# Antibody Fv design against a DUF721 domain-containing protein

The target is a DUF721 domain-containing protein from Gammaproteobacteria.

Target sequence: MASDRRREGRRAARVVKDLLEERHRPRNALERLVKHAALRESWTEQLRAVLPPAIAPHCSVGDMDGARLTIHVVDSSWATRLRFELPKVEPALRALGDFAAVEEIRIRTAP

Starting Fv, numbered sequentially along each chain: VH: EVKLVESGGDLVKPGGSLKLSCAASGFTVSEYDMSWVRQTPDKRLEWVATIDDERGKTYYPDSVKGRFTISRDNAKNTLYLQIDSLKSEDTAIYFCARLIQFGVIRYWGQGTSVTVSS VL: DIVMTQSPATLSVTPGDRVSLSCRASQTIDYFLHWYQQKSHESPRLLIKFVSTLLSGIPSRFSGSGSGSDFTLSINSVEPEDVGVYYCQNTFNIPSTFGGGTKLEIK

Modelled complex:
Amino acid sequence: MASDRRREGRRAARVVKDLLEERHRPRNALERLVKHAALRESWTEQLRAVLPPAIAPHCSVGDMDGARLTIHVVDSSWATRLRFELPKVEPALRALGDFAAVEEIRIRTAP
Amino acid sequence: EVKLVESGGDLVKPGGSLKLSCAASGFTVSEYDMSWVRQTPDKRLEWVATIDDERGKTYYPDSVKGRFTISRDNAKNTLYLQIDSLKSEDTAIYFCARLIQFGVIRYWGQGTSVTVSS
Amino acid sequence: DIVMTQSPATLSVTPGDRVSLSCRASQTIDYFLHWYQQKSHESPRLLIKFVSTLLSGIPSRFSGSGSGSDFTLSINSVEPEDVGVYYCQNTFNIPSTFGGGTKLEIK
């Protein structure tokens, strides 16, 4: 089960990348939403792999736009813990191909 | 291309008021933490205000709190600094700044000069 | 307020020299230390964030080290274009504070 999820995550990331780079743009808003959701899911798995285990479940990728990564965190307490870990986490994250261009990390909490 | 252009610096008397503007292009001001930082004639740098992107919360050092007000106009994509009860120690070049993380400045404007003189 | 002390105030060097600029905080600030360069008639620019993370486009001859309250910016082979004033900055708590700067000049 775990190896199937990792394999599916890599496949989903590759499929979305192929759609963005190798094929025509999505034809409608629904297609764009599905592509973006799959991409965020793949990025979130990669993010959680480099985060401390205690913090990882509380964080997800909201978006990655150019050099800016937005991380959603469930509340302000976990956001504070993440902030203090970012100096060590960012280099590890940038070693992953999808995150190599990241220079800015924004943290957002739910309202 | 990120660009920050400050304006509104002037020669003013002690006790006066001044409003500085920072016109931003290449990004949306409300999506970033934004700051004002000043450089006094002796070349020292001092942080004077921040507005965060999450809720628009504002932060100030005690030296300017109550006299300085940072704000933004999202329709004009412009950051402001209102400076009241001006003192001679407020003489400086004022820079608009876009932050990476809280306090950490990625982009600086060219600055606008404020001189407080009797 | 956390006081940031930079030394020396001025450093005169020859191109190719290895140089080190010191920044000390009046208390521990973990990794919340950043370095800026300001060239004559220009605005500052960020060189290094969080002690040792170089920004994209910054030459690899620049490096940062240190922890706690003692930090160093190193240039392993100074070039003439490196002339300017270097500032360290604390962002550990409010207020964020800067050092007084180190002026780097060519003999």

All structures and effects on binding described here are computed estimates, and none has been tested by experiment.

## The heavy-chain loops and CDR-L2

The first mutant carries heavy-chain Glu54Asp and ranks lower than its parent, the best design so far, which here is the starting Fv. Glu54, in CDR-H2, hydrogen-bonds to target Thr109, including its backbone. Asp keeps the charge but is a methylene shorter, and it only grazes target Arg108 and Thr109. The lost reach probably explains the drop.

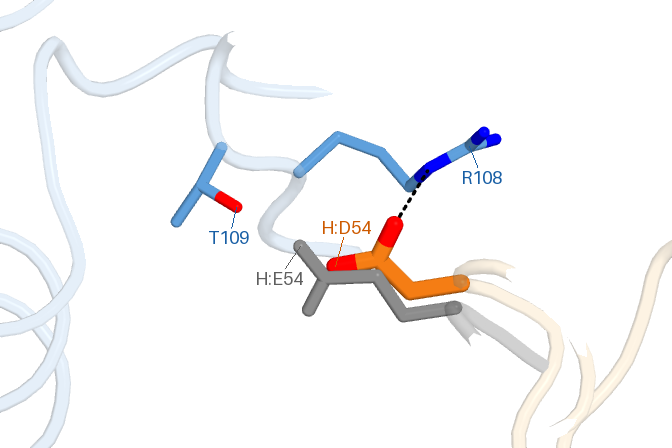
Heavy-chain Glu54Asp beside target Arg108 and Thr109, with the old side chain in gray, the new one in orange and target residues in blue. The close-ups each come from a single predicted structure, whose polar contacts are dashed; the text follows the consensus of the predictions, so the two can differ.

Light-chain Ser56Asn leaves the ranking essentially unchanged. Ser56, in CDR-L2, hydrogen-bonds to target Glu103 through its backbone and side chain, whereas Asn only brushes target Arg94 and Glu103. Those bonds seem to add little, perhaps because water competes for them. The parent stays.

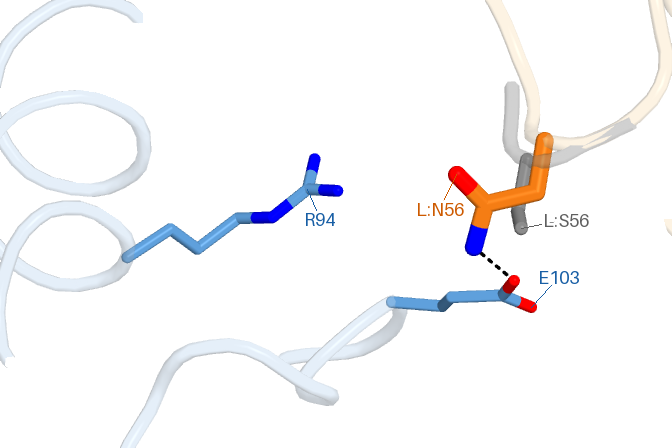
Light-chain Ser56Asn with target Arg94 and Glu103.

With heavy-chain Glu54Tyr and Arg98Asn together, the Fv is far less likely to bind, by the model. In the parent, Glu54 bonds to target Thr109, and Arg98 in CDR-H3 forms a salt bridge with target Glu104. The mutant cannot be placed reliably, so its contacts are unknown. Removing charges that complement the target is a plausible cause, but neither substitution can be blamed alone.

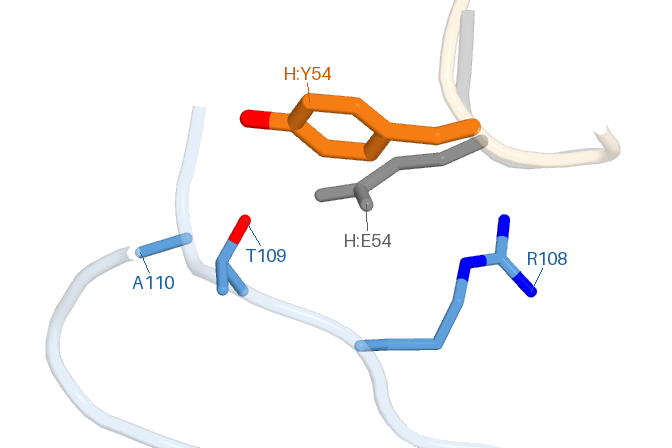
Heavy-chain Glu54Tyr, with the mutant laid onto the parent's pose, near target Arg108, Thr109 and Ala110.

Combining heavy-chain Asp53Glu and Arg106Tyr also gives a mutant that ranks far lower. In the parent, Asp53 in CDR-H2 forms salt bridges with target Arg68 and Arg106, while the heavy chain's own Arg106, in CDR-H3, pairs with target Glu103. Glu could displace the carboxylate, and Tyr cannot supply a positive charge. No dependable pose emerges, and the two effects cannot be separated.

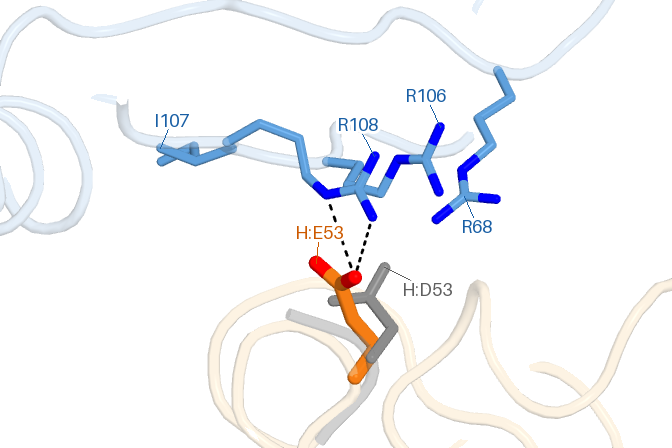
Heavy-chain Asp53Glu with target Arg68, Arg106, Ile107 and Arg108.

Light-chain Ser56His and Phe92Leu together are predicted to stabilize the complex. Where Ser56 bonded only to target Glu103, His keeps that hydrogen bonding, adds bonds to target Arg94 and the Ala100 backbone, and lies against Ala101 and Glu103. An imidazole suits such a mixed site because it can donate, accept and pack.

In CDR-L3, Leu92 rests on target Phe84 as Phe92 did and gains a backbone hydrogen bond to target Arg83. Heavy-chain Gln101 also picks up a bond to the backbone of target Ile105. The credit belongs to the pair of substitutions, and both are carried into the new parent.

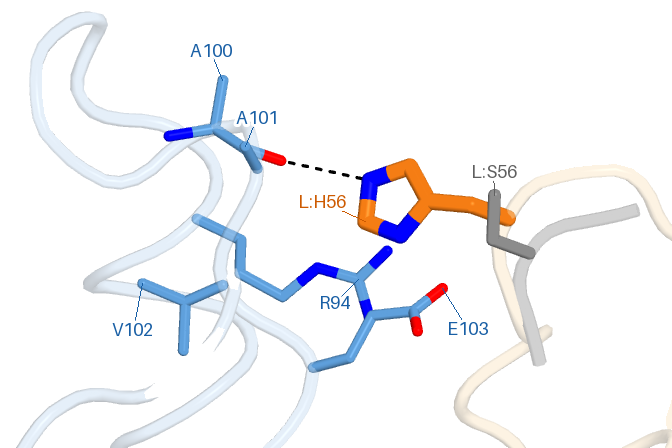
Light-chain Ser56His with target Arg94, Ala100, Ala101, Val102 and Glu103.

## The target helix and the neighboring strand

The light-chain Phe32Trp mutant is expected to be a weaker binder. Phe32, in CDR-L1, lies against target Arg83 and Phe84, but Trp makes only marginal contact with Arg83. Backbone hydrogen bonds vanish too, from light-chain Thr91 and Leu92 to target Arg83 and from light-chain His56 to target Glu103. The larger ring apparently fits poorly and unsettles its neighbors, so Phe32 stays.

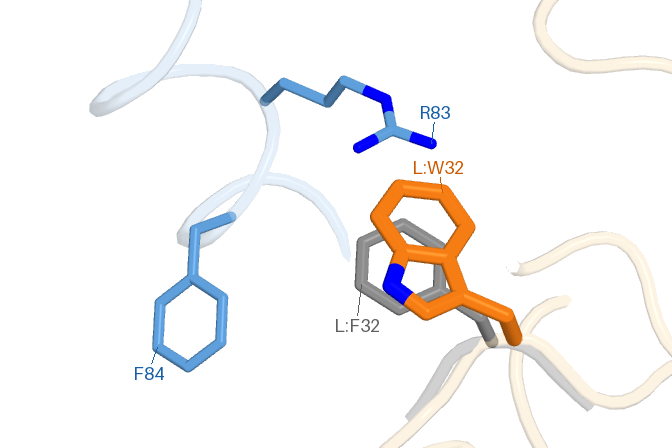
Light-chain Phe32Trp with target Arg83 and Phe84.

Heavy-chain Gln101Val is predicted to destabilize the complex severely. Gln101, in CDR-H3, links the target's helix and strand: it hydrogen-bonds to Glu90 and to the backbone of Ile105, and it also packs against Ile105. Val is shorter, branched and has no polar side-chain group. The mutant has no trustworthy pose, but as a lone substitution it suggests that the long amide is an important anchor.

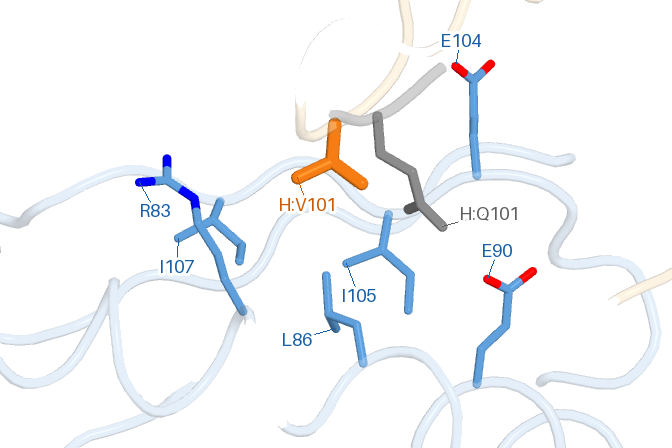
Heavy-chain Gln101Val with target Arg83, Leu86, Glu90, Glu104, Ile105 and Ile107.

A mutant with light-chain Asp30Gly and His56Ser ranks below the parent. Asp30, in CDR-L1, just reaches target Phe84, and Gly makes no lasting contact. Returning to Ser56 leaves a hydrogen bond to target Glu103 but gives up the wider contacts with Arg94, Ala100 and Ala101. This is consistent with His56 helping, although a more flexible CDR-L1 could also be responsible.

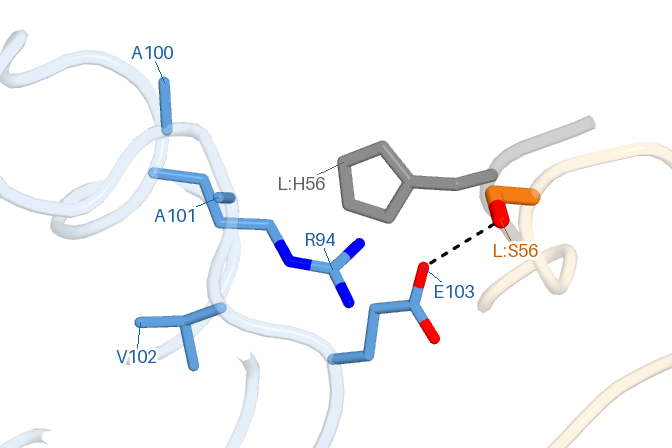
Light-chain His56Ser with target Arg94, Ala100, Ala101, Val102 and Glu103.

On its own, light-chain Asp30Val makes binding less likely, by the model. The Fv adopts a different pose, in which Val30 sits against target Ala38 and Leu39, while Asp30 had lightly touched Phe84. So slight an original contact does not explain the change. Asp may support the loop or favor the arginine-rich site electrostatically, which would fit the Gly mutant as well. Asp30 is kept.

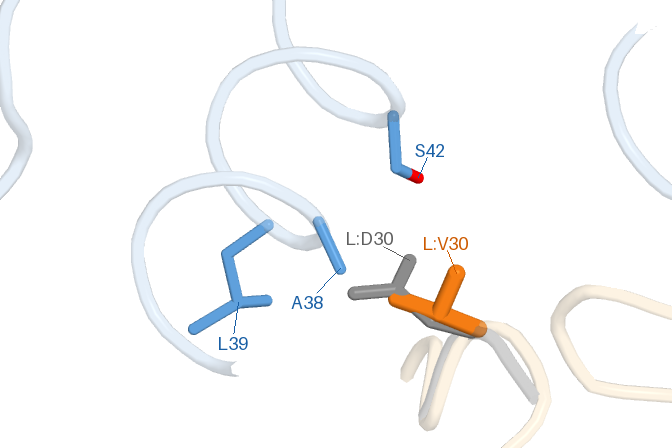
Light-chain Asp30Val, with the parent laid onto the mutant's pose, near target Ala38, Leu39 and Ser42.

Light-chain Tyr31Arg ranks about level with the parent. Tyr31, in CDR-L1, covers target Pro87 and Lys88, and Arg retains only the Pro87 contact. The salt bridge from heavy-chain Asp53 to target Arg68 and the backbone bond from light-chain His56 to target Glu103 also disappear, at no evident cost. Arg's aliphatic stem may stand in adequately for the ring, but the parent keeps Tyr.

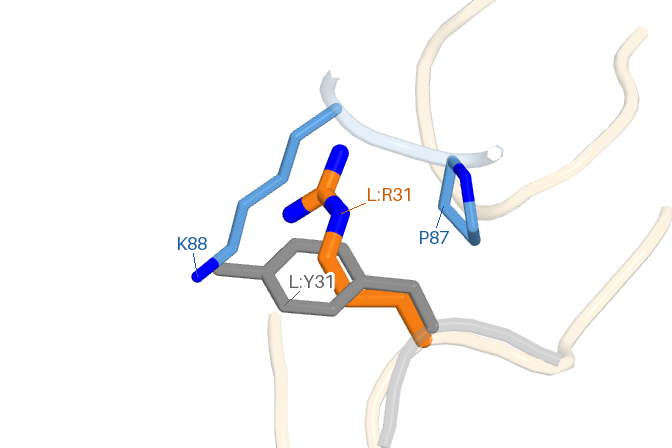
Light-chain Tyr31Arg with target Pro87 and Lys88.

The light-chain Thr53Gln mutant is expected to be a stronger binder. Thr53, in CDR-L2, only skims target Glu90, Pro91 and Arg94. The longer Gln lies along Glu90 and Pro91 and hydrogen-bonds to Arg94 and the backbone of Pro87. A proline has no amide hydrogen to offer the preceding helical turn, so Pro91 may leave the Pro87 carbonyl free for such a donor.

The gain comes even though light-chain His56 loses its bond to target Arg94 and much of its contact with Glu103, and light-chain Lys49 now sits near the like charge of Arg94. Gln53 joins the parent.

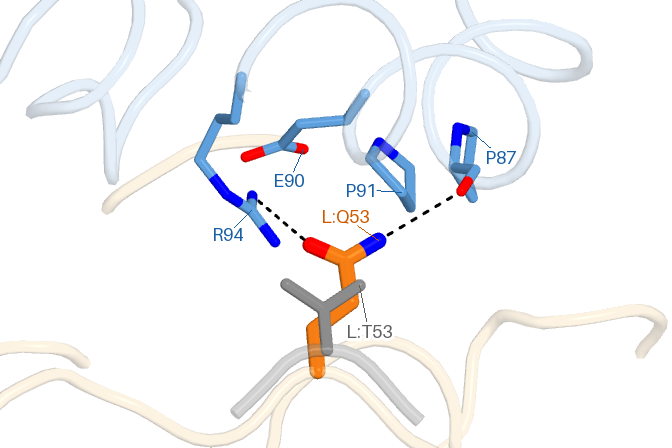
Light-chain Thr53Gln with target Pro87, Glu90, Pro91 and Arg94.

## The surroundings of target Arg83 and Arg108

Heavy-chain Phe102Asp ranks far higher than the parent. Phe102, in CDR-H3, packs against target Arg83, Leu86 and Ile107. Asp gives up the Leu86 and Ile107 contacts but stays against Arg83 and forms a salt bridge with it. Elsewhere, light-chain Leu55 loses contact with target Glu103.

Several binder residues already surround target Arg83, and pairing its charge is probably worth more than the hydrophobic packing surrendered. Asp102 is carried forward.

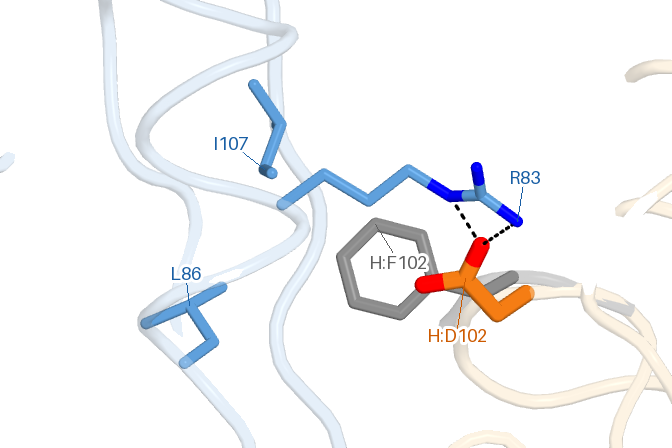
Heavy-chain Phe102Asp with target Arg83, Leu86 and Ile107.

Light-chain Ile29Val makes no appreciable difference to predicted binding. Neither side chain at this CDR-L1 position is in sustained contact with the target, and the loop presumably tolerates losing a methyl group. Ile29 remains.

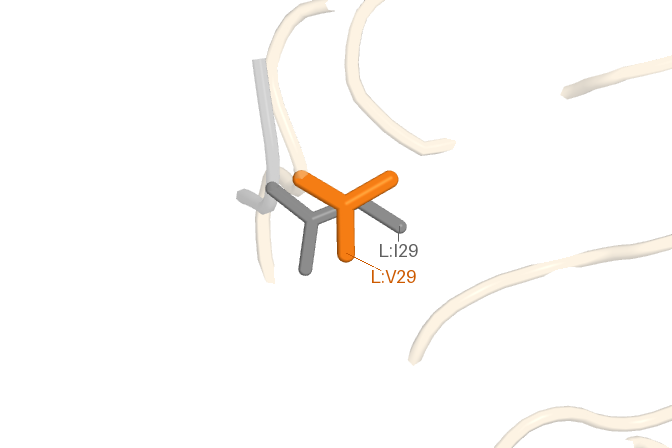
Light-chain Ile29Val, with no target residue close enough to be drawn.

With light-chain Phe32Leu, the Fv is expected to be a much weaker binder. Leu still meets target Phe84 but loses the packing that Phe32 makes against Arg83. A flat aromatic face suits an arginine side chain in a way that a branched aliphatic group does not. Since Trp also ranks lower, the site seems to need both the size and the shape of Phe, which is retained.

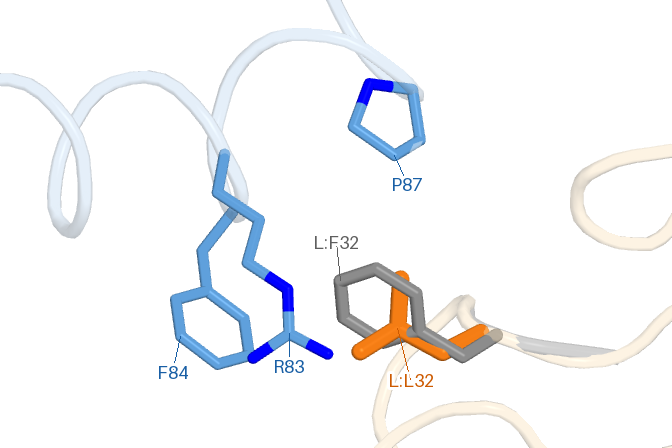
Light-chain Phe32Leu with target Arg83, Phe84 and Pro87.

Heavy-chain Glu54Asp, made in the current parent, ranks about the same. Glu54 now rests against target Arg108 instead of bonding to Thr109, and Asp makes only a faint contact with Arg108. Shortening the side chain probably mattered in the starting Fv because there were hydrogen bonds to lose. Glu54 stays.

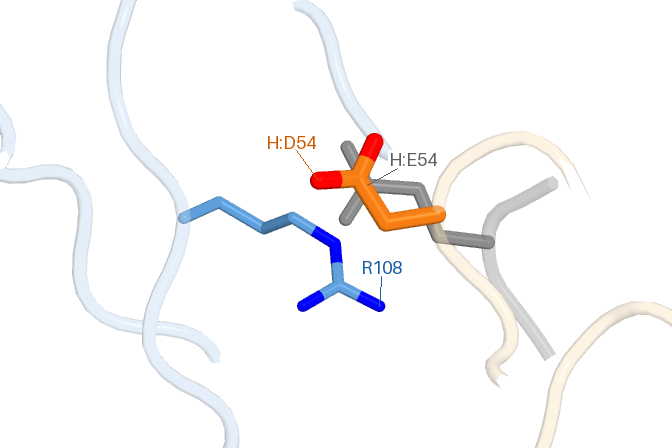
Heavy-chain Glu54Asp with target Arg108.

## The whole interface

The best design carries heavy-chain Phe102Asp and light-chain Thr53Gln, Ser56His and Phe92Leu. It ranks far higher than the starting Fv, and its interface is predicted with confidence.

Final Fv: VH: EVKLVESGGDLVKPGGSLKLSCAASGFTVSEYDMSWVRQTPDKRLEWVATIDDERGKTYYPDSVKGRFTISRDNAKNTLYLQIDSLKSEDTAIYFCARLIQDGVIRYWGQGTSVTVSS VL: DIVMTQSPATLSVTPGDRVSLSCRASQTIDYFLHWYQQKSHESPRLLIKFVSQLLHGIPSRFSGSGSGSDFTLSINSVEPEDVGVYYCQNTLNIPSTFGGGTKLEIK

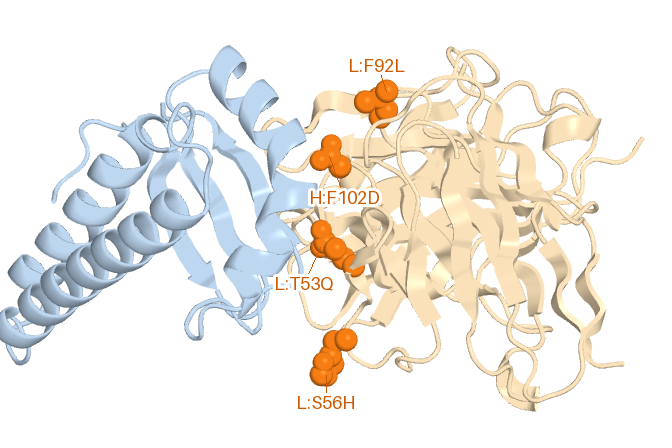
The final complex, with the target in pale blue, the Fv in pale orange and the side chains that differ from the start as orange spheres.

Around target Arg83 and Phe84, the predictions favor charge pairing combined with close packing. That means an acid at heavy-chain 102, Phe at light-chain 32, and backbone hydrogen bonds from light-chain 91 and 92, with Leu92 against Phe84.

Along the target helix, they favor long, neutral amides. Light-chain Gln53 reaches the Pro87 backbone and Arg94, and heavy-chain Gln101 joins Glu90 to the Ile105 backbone. Light-chain Tyr31 and Phe50 cover target Pro87, though position 31 tolerates Arg, and light-chain Lys49 pairs with target Glu90.

Across the target's strands and adjoining loop, the modeled interface relies on complementary charges: heavy-chain Asp53 faces target Arg106 and Arg108, and heavy-chain Arg106 faces target Glu103. The case for light-chain His56 is less certain, since it helps only as part of a pair and is not among the final contacts.

The predictions argue against Trp or Leu at light-chain 32, Val at heavy-chain 101 or light-chain 30, and replacing the heavy chain's charged contacts in pairs. They favor side chains that reach and satisfy the target's polar groups, even at some cost in hydrophobic contact.